# Mutations in a minibinder against an inorganic diphosphatase

The starting design was an 89-residue helical minibinder that lay with its first and third helices against an inorganic diphosphatase from the FCB group of bacteria. All structures and outcomes described here were computed rather than measured, and real binding may differ.

Target sequence: MNSAGWVDWELWEGFIRLKGITIDRPLHSVHPQYEEIVYPIDYGYVNSTVSADGEEQDIFVGTANNGLVGAIFTEDHQKSDRECKLIYDCSPKEIYLVNGFINFLPNLMHGRLLMRYLMKDLW

Starting design: SKEEEANILLAMMISFEVVLKKYDYAMDDASEEEEKEILKEILKSLSSLIDEAEERIEEAEDEEMKELFKSLKRTLKKFYDHVEKDLKN

Here is the predicted structure of the unmutated complex.
Amino acid sequence: MNSAGWVDWELWEGFIRLKGITIDRPLHSVHPQYEEIVYPIDYGYVNSTVSADGEEQDIFVGTANNGLVGAIFTEDHQKSDRECKLIYDCSPKEIYLVNGFINFLPNLMHGRLLMRYLMKDLW
Amino acid sequence: SKEEEANILLAMMISFEVVLKKYDYAMDDASEEEEKEILKEILKSLSSLIDEAEERIEEAEDEEMKELFKSLKRTLKKFYDHVEKDLKN
């Protein structure tokens, strides 16, 4: 068993509410290095956070006002880097967009989606 | 203070992330002997984090922070039990 299933949803949701979010890749913005990559929903970071790598905690932010609904565990093949990206306020449609986006160019990155709730319970 | 409690919580969350990365290494890459030693180290780290969470819960001045420490403690205990089962098998 790997550690991806050990996300503390309540802790992260509370911490997000405590610290807030900064969006630095808005919807429809183009990735600064890979022009074929266009963000399908807002993307940014949770303020005043770090991962073990010293980077702020990344987060996708949708339009559904439903709080923390999942995470996607990514592997960046160019950097040989693994990250967790939170999925916040995302409708089912937006969750599919996030998963499709992360996995769109598998030579660059792939990800495994972890849902807080069953997809059927979010409709 | 609430800011000081939030800084402590963040430090504990980082420590837990380090533990989770060690666990991934143990399960994915380590030899059988190395795996068991890493899992033992993880249990010690989790025990220390659980003890600190208990202390923070008892000392918490802010109710919102208290609930976040409780949430962390629950997750740490569940993971501890999980790792303990792995070590026995």

Binder residues L9, L10, M13, L68 and L72 covered a nonpolar helical face formed by target L11, W12, G14 and F15. Along the target's N-terminal loop, binder D24 hydrogen-bonded to target S3, binder S71 and T75 did the same with target D8, and binder K78, F79 and H82 surrounded target W6. Helix 1 also reached a second loop, around target V50 to A52. Below, residues belong to the binder unless labelled as the target's, and the reference is the best design at the time.

## Y23W

The Y23W mutant was predicted to bind about as avidly as the reference, here the starting design. The helix 1 tyrosine had rested on target N2, and the larger indole reached target S3 as well. Covering more of this terminal loop apparently added little, and Y23 stayed.

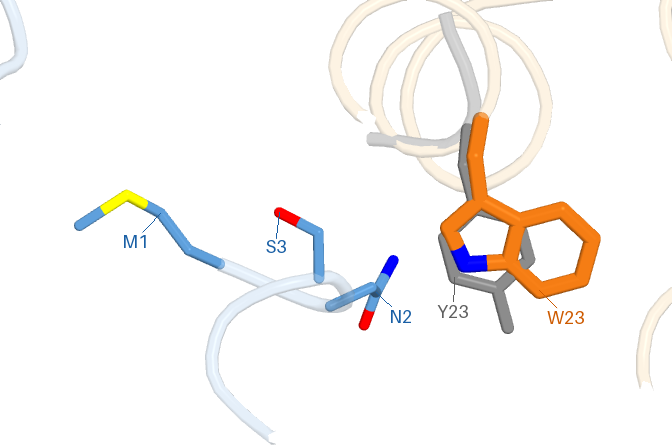
Y23W beside target M1, N2 and S3, with the old side chain gray, the new one orange and target residues blue. Only one of the repeated predictions is pictured each time, with dashes for its possible hydrogen bonds; a bond that most other predictions lack is treated as absent in the text.

## A6L and D29Y

The affinity of the A6L/D29Y mutant was estimated to be close to that of the reference. On helix 1, A6 had only grazed target F15, L18 and K19, whereas leucine packed against them, and E64 also met target L18. Position 29 made no lasting contact in either form. The added packing brought no evident benefit, and neither mutation was kept.

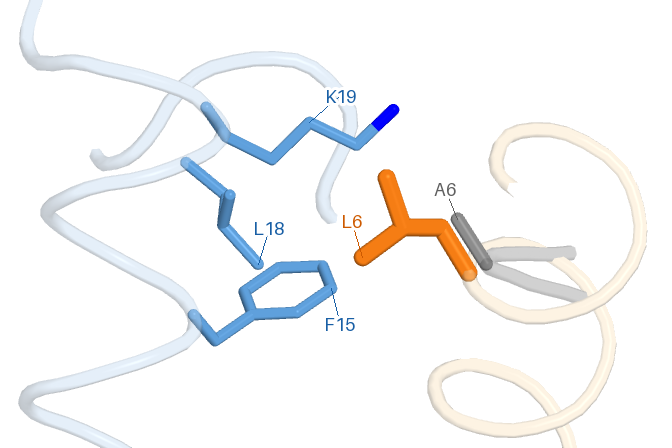
A6L with target F15, L18 and K19.

## E17F and T75Y

Together, E17F and T75Y were predicted to be detrimental to binding. E17 had hydrogen-bonded to the backbone of target A52, and T75 to target D8. In a shifted pose, F17 lay against target V7, W12, C84 and L86, and Y75 against target W6, V7 and D8. Both hydrogen bonds disappeared, as did the salt bridge from K21 to target D53. The aromatic packing probably failed to repay these polar losses, and the pair was dropped.

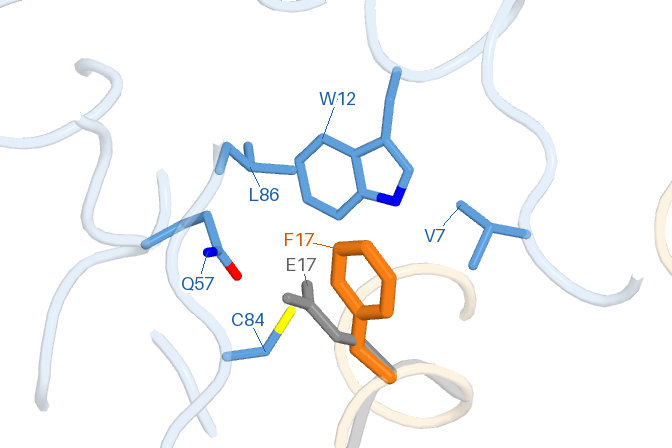
E17F with target V7, W12, Q57, C84 and L86, the earlier binder overlaid on the mutant's pose.

## A6L, Y23W and D29Y

Under A6L, Y23W and D29Y, the computed affinity hardly moved. L6 again covered target F15, L18 and K19, while W23 only brushed target S3 and Y29 remained outside the interface. Combining these mutations revealed no joint benefit, so the starting design remained the reference.

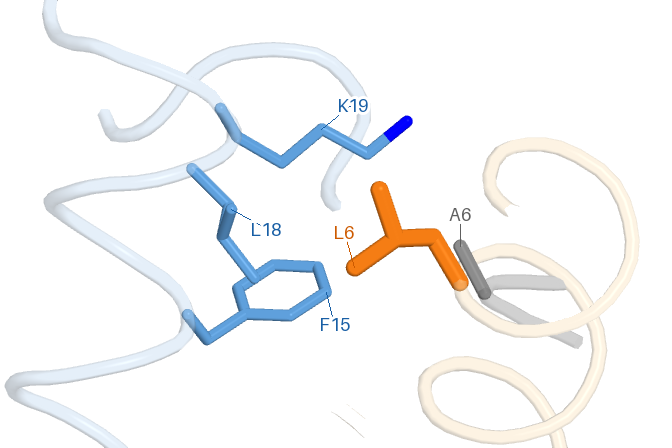
A6L in the triple mutant, with target F15, L18 and K19.

## D24S and S71I

The complex bearing D24S and S71I was modelled as looser than the reference. The shorter S24 lost aspartate's hydrogen bonds to target S3. On helix 3, I71 packed against target E10 and L11 but had no hydroxyl to offer target D8. E17 also lost its bond to target A52. The missing hydrogen bonds plausibly explained the decline, and both mutations were discarded.

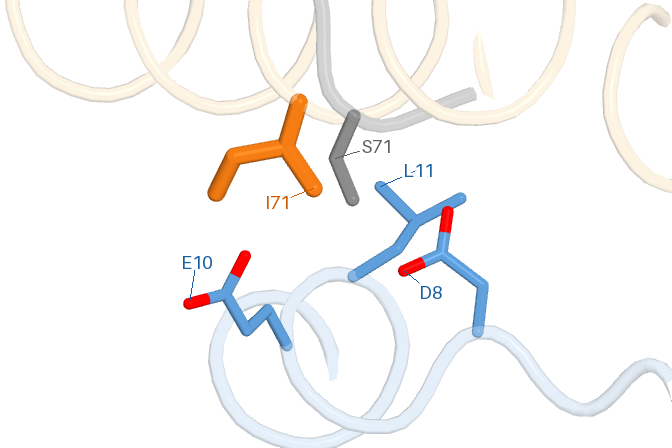
S71I with target D8, E10 and L11.

## A6L, I14T and H82Q

The binder with A6L, I14T and H82Q was expected to bind more avidly than the reference. I14 had simply packed against target V50, whereas threonine, similarly branched but bearing a hydroxyl, hydrogen-bonded to that residue's backbone. L6 covered target F15, L18 and K19, Q82 took histidine's place against target W6, and L20 gained contact with that tryptophan. Because earlier A6L mutants had been neutral, I14T or H82Q probably contributed, although neither was tested alone. All three mutations entered the reference.

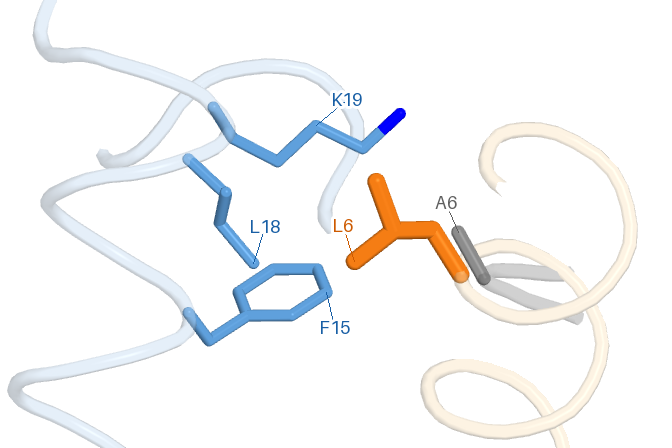
A6L alongside target F15, L18 and K19.

## E64Q and L68V

The estimated affinity of the E64Q/L68V mutant was far lower than that of the reference. On helix 3, E64 had touched target L18, and L68 had sat over target L11 and G14. The mutant could not be placed reliably, so its contacts were unknown. Valine may have been too short for the space above the glycine, but E64Q could also have mattered. Neither was retained.

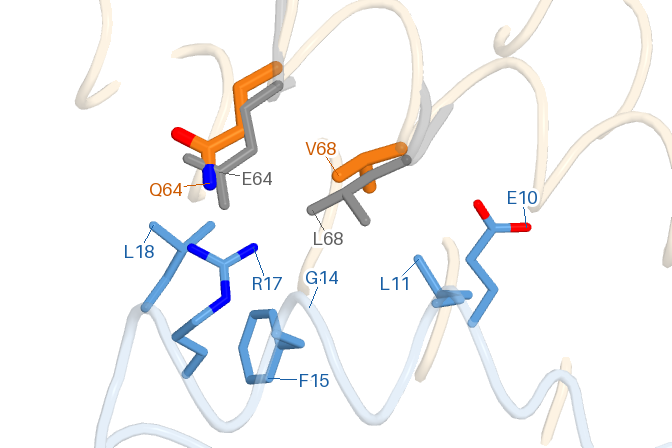
L68V and E64Q overlaid on the reference pose, with target L11, G14, R17 and L18.

## L9G, L20I and R74F

The combination of L9G, L20I and R74F was predicted to be severely detrimental, and was set aside. L9 had contacted target L11, L20 had met target S3 and W6, and R74 had formed a salt bridge with target E10. No dependable arrangement emerged for the mutant. Glycine removes packing surface and tends to destabilize helices, while phenylalanine cannot pair with a carboxylate, so several causes were plausible.

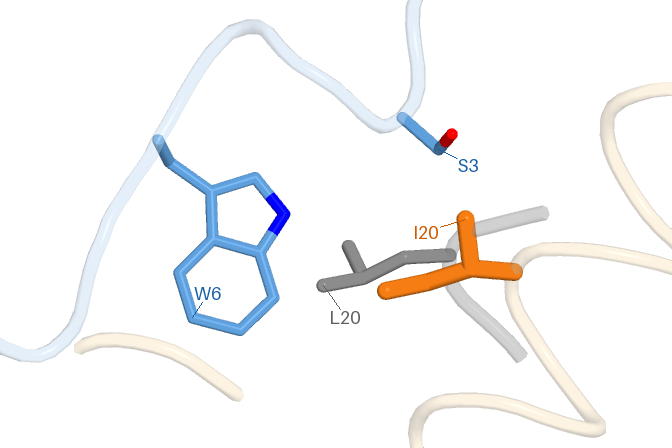
L20I with target S3 and W6.

## L6K, L68Y and F79L

Under L6K, L68Y and F79L, the modelled affinity fell steeply. K6 kept contact with target L18 but lost target F15 and K19. Y68 exchanged target L11 for target L18, while L79 still touched target W6. Poorer coverage of the nonpolar helical face was a likely cause, and the reference was unchanged.

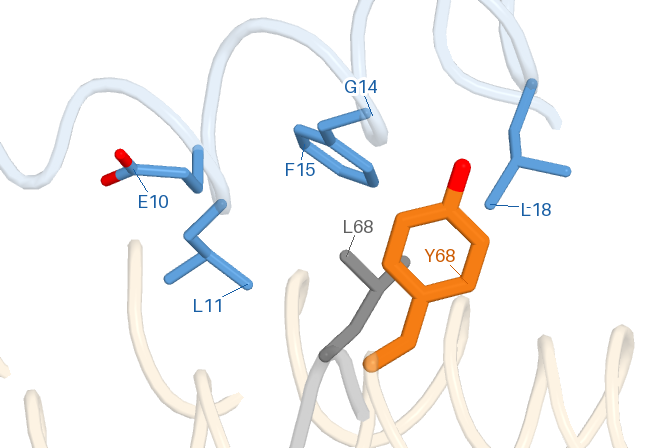
L68Y with target L11, G14, F15 and L18.

## L68Y and T75V

The complex with L68Y and T75V was predicted to be much looser than the reference, and its geometry remained uncertain. Valine resembles threonine in shape but lacks the hydroxyl to bond with target D8, and tyrosine may have been too bulky over target L11 and G14. Their effects could not be separated, and both were dropped.

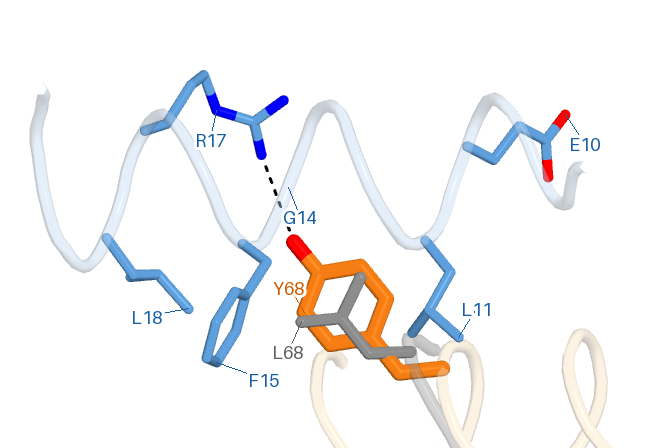
L68Y near target E10, L11, G14, F15, R17 and L18.

## L68F

With L68F alone, the binder was expected to bind far less avidly than the reference. Phenylalanine preserved the contacts with target L11 and G14 and added target L18, but M13 lost contact with target F15. A glycine lets a neighboring helix approach closely, so the rigid ring may have disturbed a snug fit even while touching more residues. Leucine was retained.

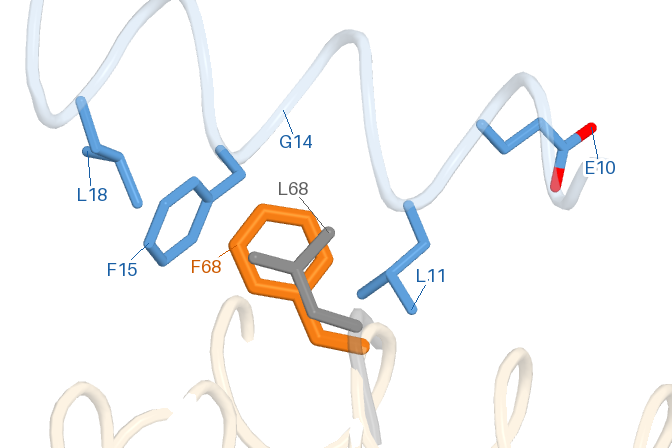
L68F with target L11, G14, F15 and L18.

## L10F, M12L and T75N

The L10F/M12L/T75N mutant's affinity was estimated to be far below that of the reference. F10 added target V50 to leucine's contacts with target F15 and T49, position 12 stayed off the interface, and N75 still hydrogen-bonded to target D8. These local contacts did not explain the decline. Elsewhere, K2 and E3 gained target L18 and K19 while Y23 and D28 lost target N2, suggesting that helix 1 had settled differently. The mutant was discarded.

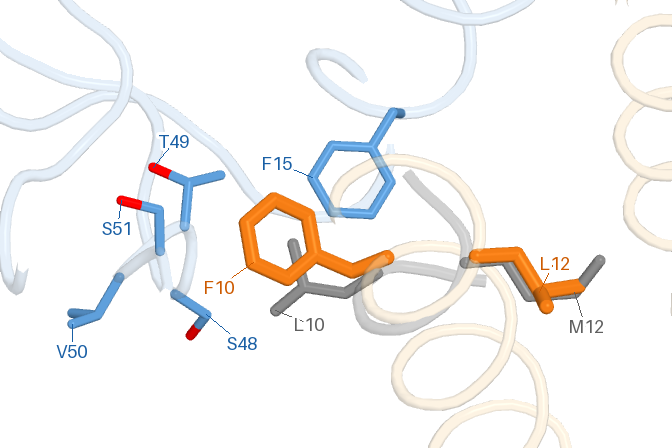
L10F and M12L with target F15 and S48 to S51.

## E17Q and S48K

E17Q and S48K together were computed to be beneficial for binding. E17 had rested on target S51, whereas Q17 only skimmed target W12 and A52. Position 48, on helix 2, had no stable contact before or after, and L9 regained target F15. The contacts offered little explanation, but both mutations made the binder less negative, which may have suited a target with more acidic than basic residues. The pair was carried forward.

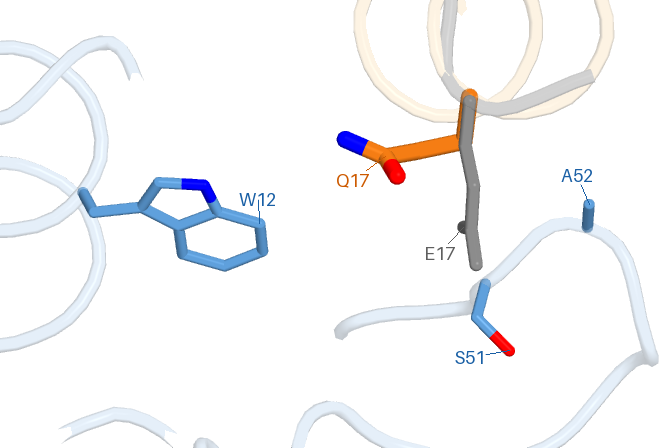
E17Q with target W12, S51 and A52.

## Y23S, L72I and F79N

Under Y23S, L72I and F79N, the predicted affinity dropped sharply, and no trustworthy binding pose was found. The original side chains had packed against target N2, L11 and W6, respectively. Replacing two aromatic rings with small polar groups probably removed useful surface, and isoleucine's branching may have fitted less well. None was kept.

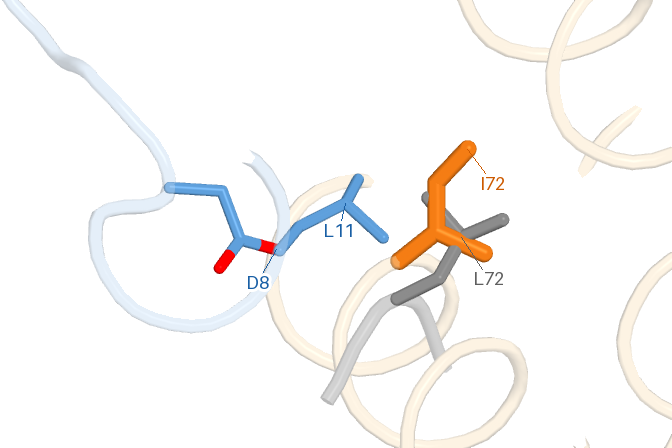
L72I with target D8 and L11.

## T75Y

The complex bearing T75Y alone was modelled as much looser than the reference. Tyrosine spread over target W6, V7 and D8 and bonded to the backbone of target V7, but gave up threonine's hydrogen bond to target D8. Farther away, T14 lost its bond to target V50, and L9 left target F15. The large ring seemed to unsettle the wider interface, and T75 stayed.

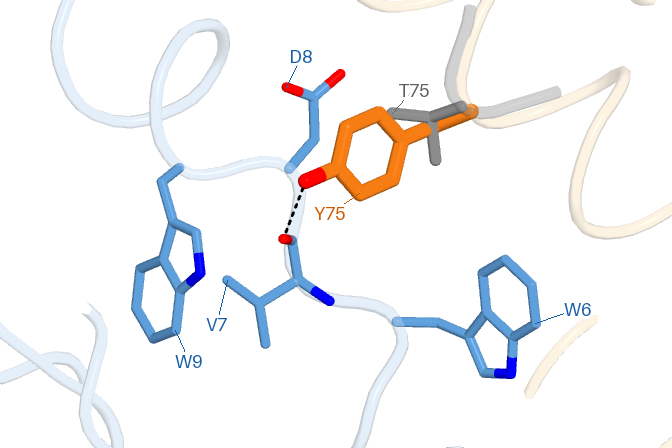
T75Y with target W6, V7, D8 and W9.

## L20Q and L68F

The L20Q/L68F mutant was expected to bind much less avidly than the reference. Q20 kept target S3 but lost target W6, and F68 again extended to target L18. Although Y23 and F79 gained contacts near the target's N-terminus, D24 lost its bond to the backbone of target N2, and L9 lost target F15. Given the earlier result for L68F alone, the role of L20Q remained unclear. Neither was adopted.

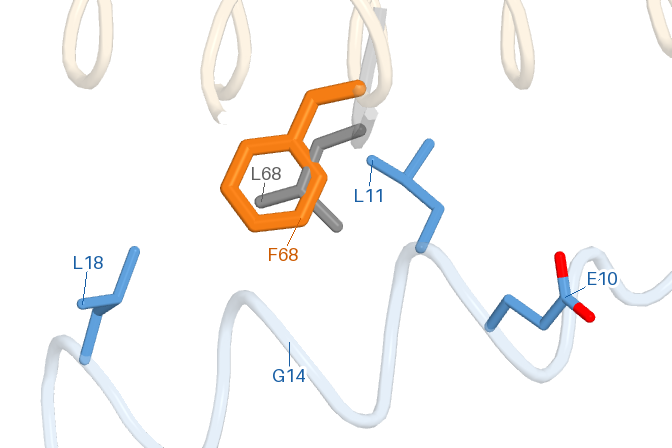
L68F beside target E10, L11, G14 and L18.

## F16L and T75R

With F16L and T75R, the estimated affinity was far lower than that of the reference. F16 had barely reached target W6, while T75 had hydrogen-bonded to target D8. Arginine can pair with aspartate, but may have been too long for this site. No reliable pose was available to support that inference, and the pair was dropped.

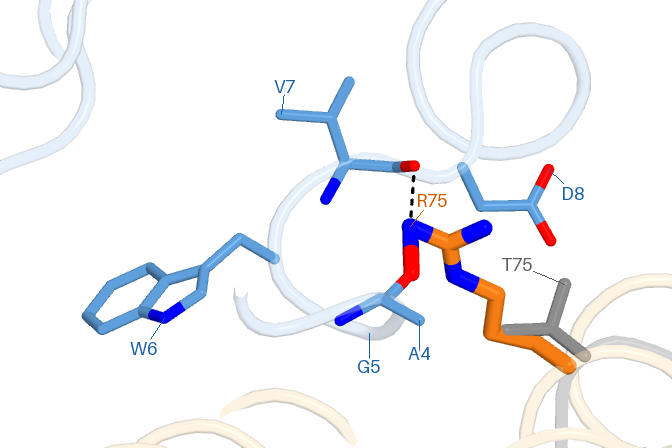
T75R with target A4 to D8.

## D51K

D51K was predicted to be beneficial relative to the reference and was kept. Neither aspartate nor lysine at this helix 2 position touched the target consistently, so direct contacts did not explain the gain. The charge reversal may have eased long-range repulsion from the acidic target or stabilized the binder's own fold.

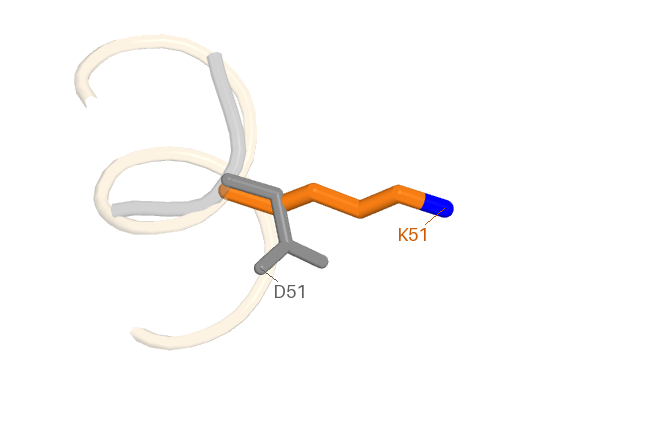
D51K, with no target residue near enough to be drawn.

## The resulting design

The best design carried A6L, I14T, E17Q, S48K, D51K and H82Q. It was predicted to bind far better than the starting design, with a confidently modelled interface.

Final design: SKEEELNILLAMMTSFQVVLKKYDYAMDDASEEEEKEILKEILKSLSKLIKEAEERIEEAEDEEMKELFKSLKRTLKKFYDQVEKDLKN

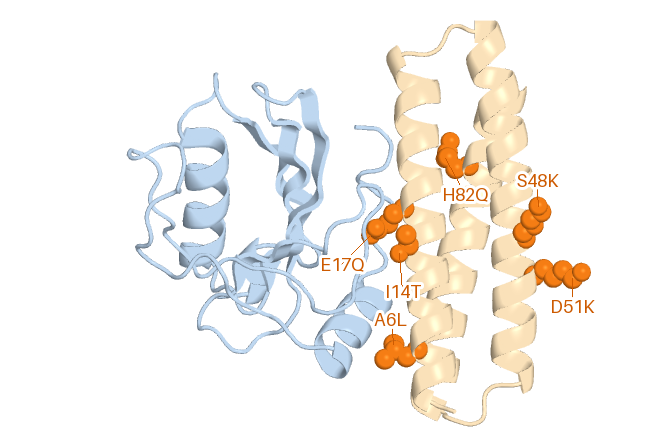
The whole final complex, with the target pale blue, the binder pale orange and side chains that differ from the start as orange spheres.

## What the predictions favored

The predictions favored aliphatic side chains at binder positions 6, 9, 10, 13, 68 and 72, covering the target helix from L11 to K19, although not all were tested individually. The evidence was clearest for leucine at 68, over target G14. Around this core, the favored design offered hydrogen-bonding groups to the loops: T14 to target V50, D24 to target N2 and S3, and the small hydroxyl residues S71 and T75 to target D8. L20, K78, F79 and Q82 enclosed target W6. A less negative binder, with lysines on helix 2, also fared better.

The changes to avoid were aromatic rings at 68 or 75, and combinations that stripped nonpolar packing or traded loop hydrogen bonds for bulk. Every mutant that replaced L68 or T75 had lower predicted affinity, even when the new side chain touched more of the target.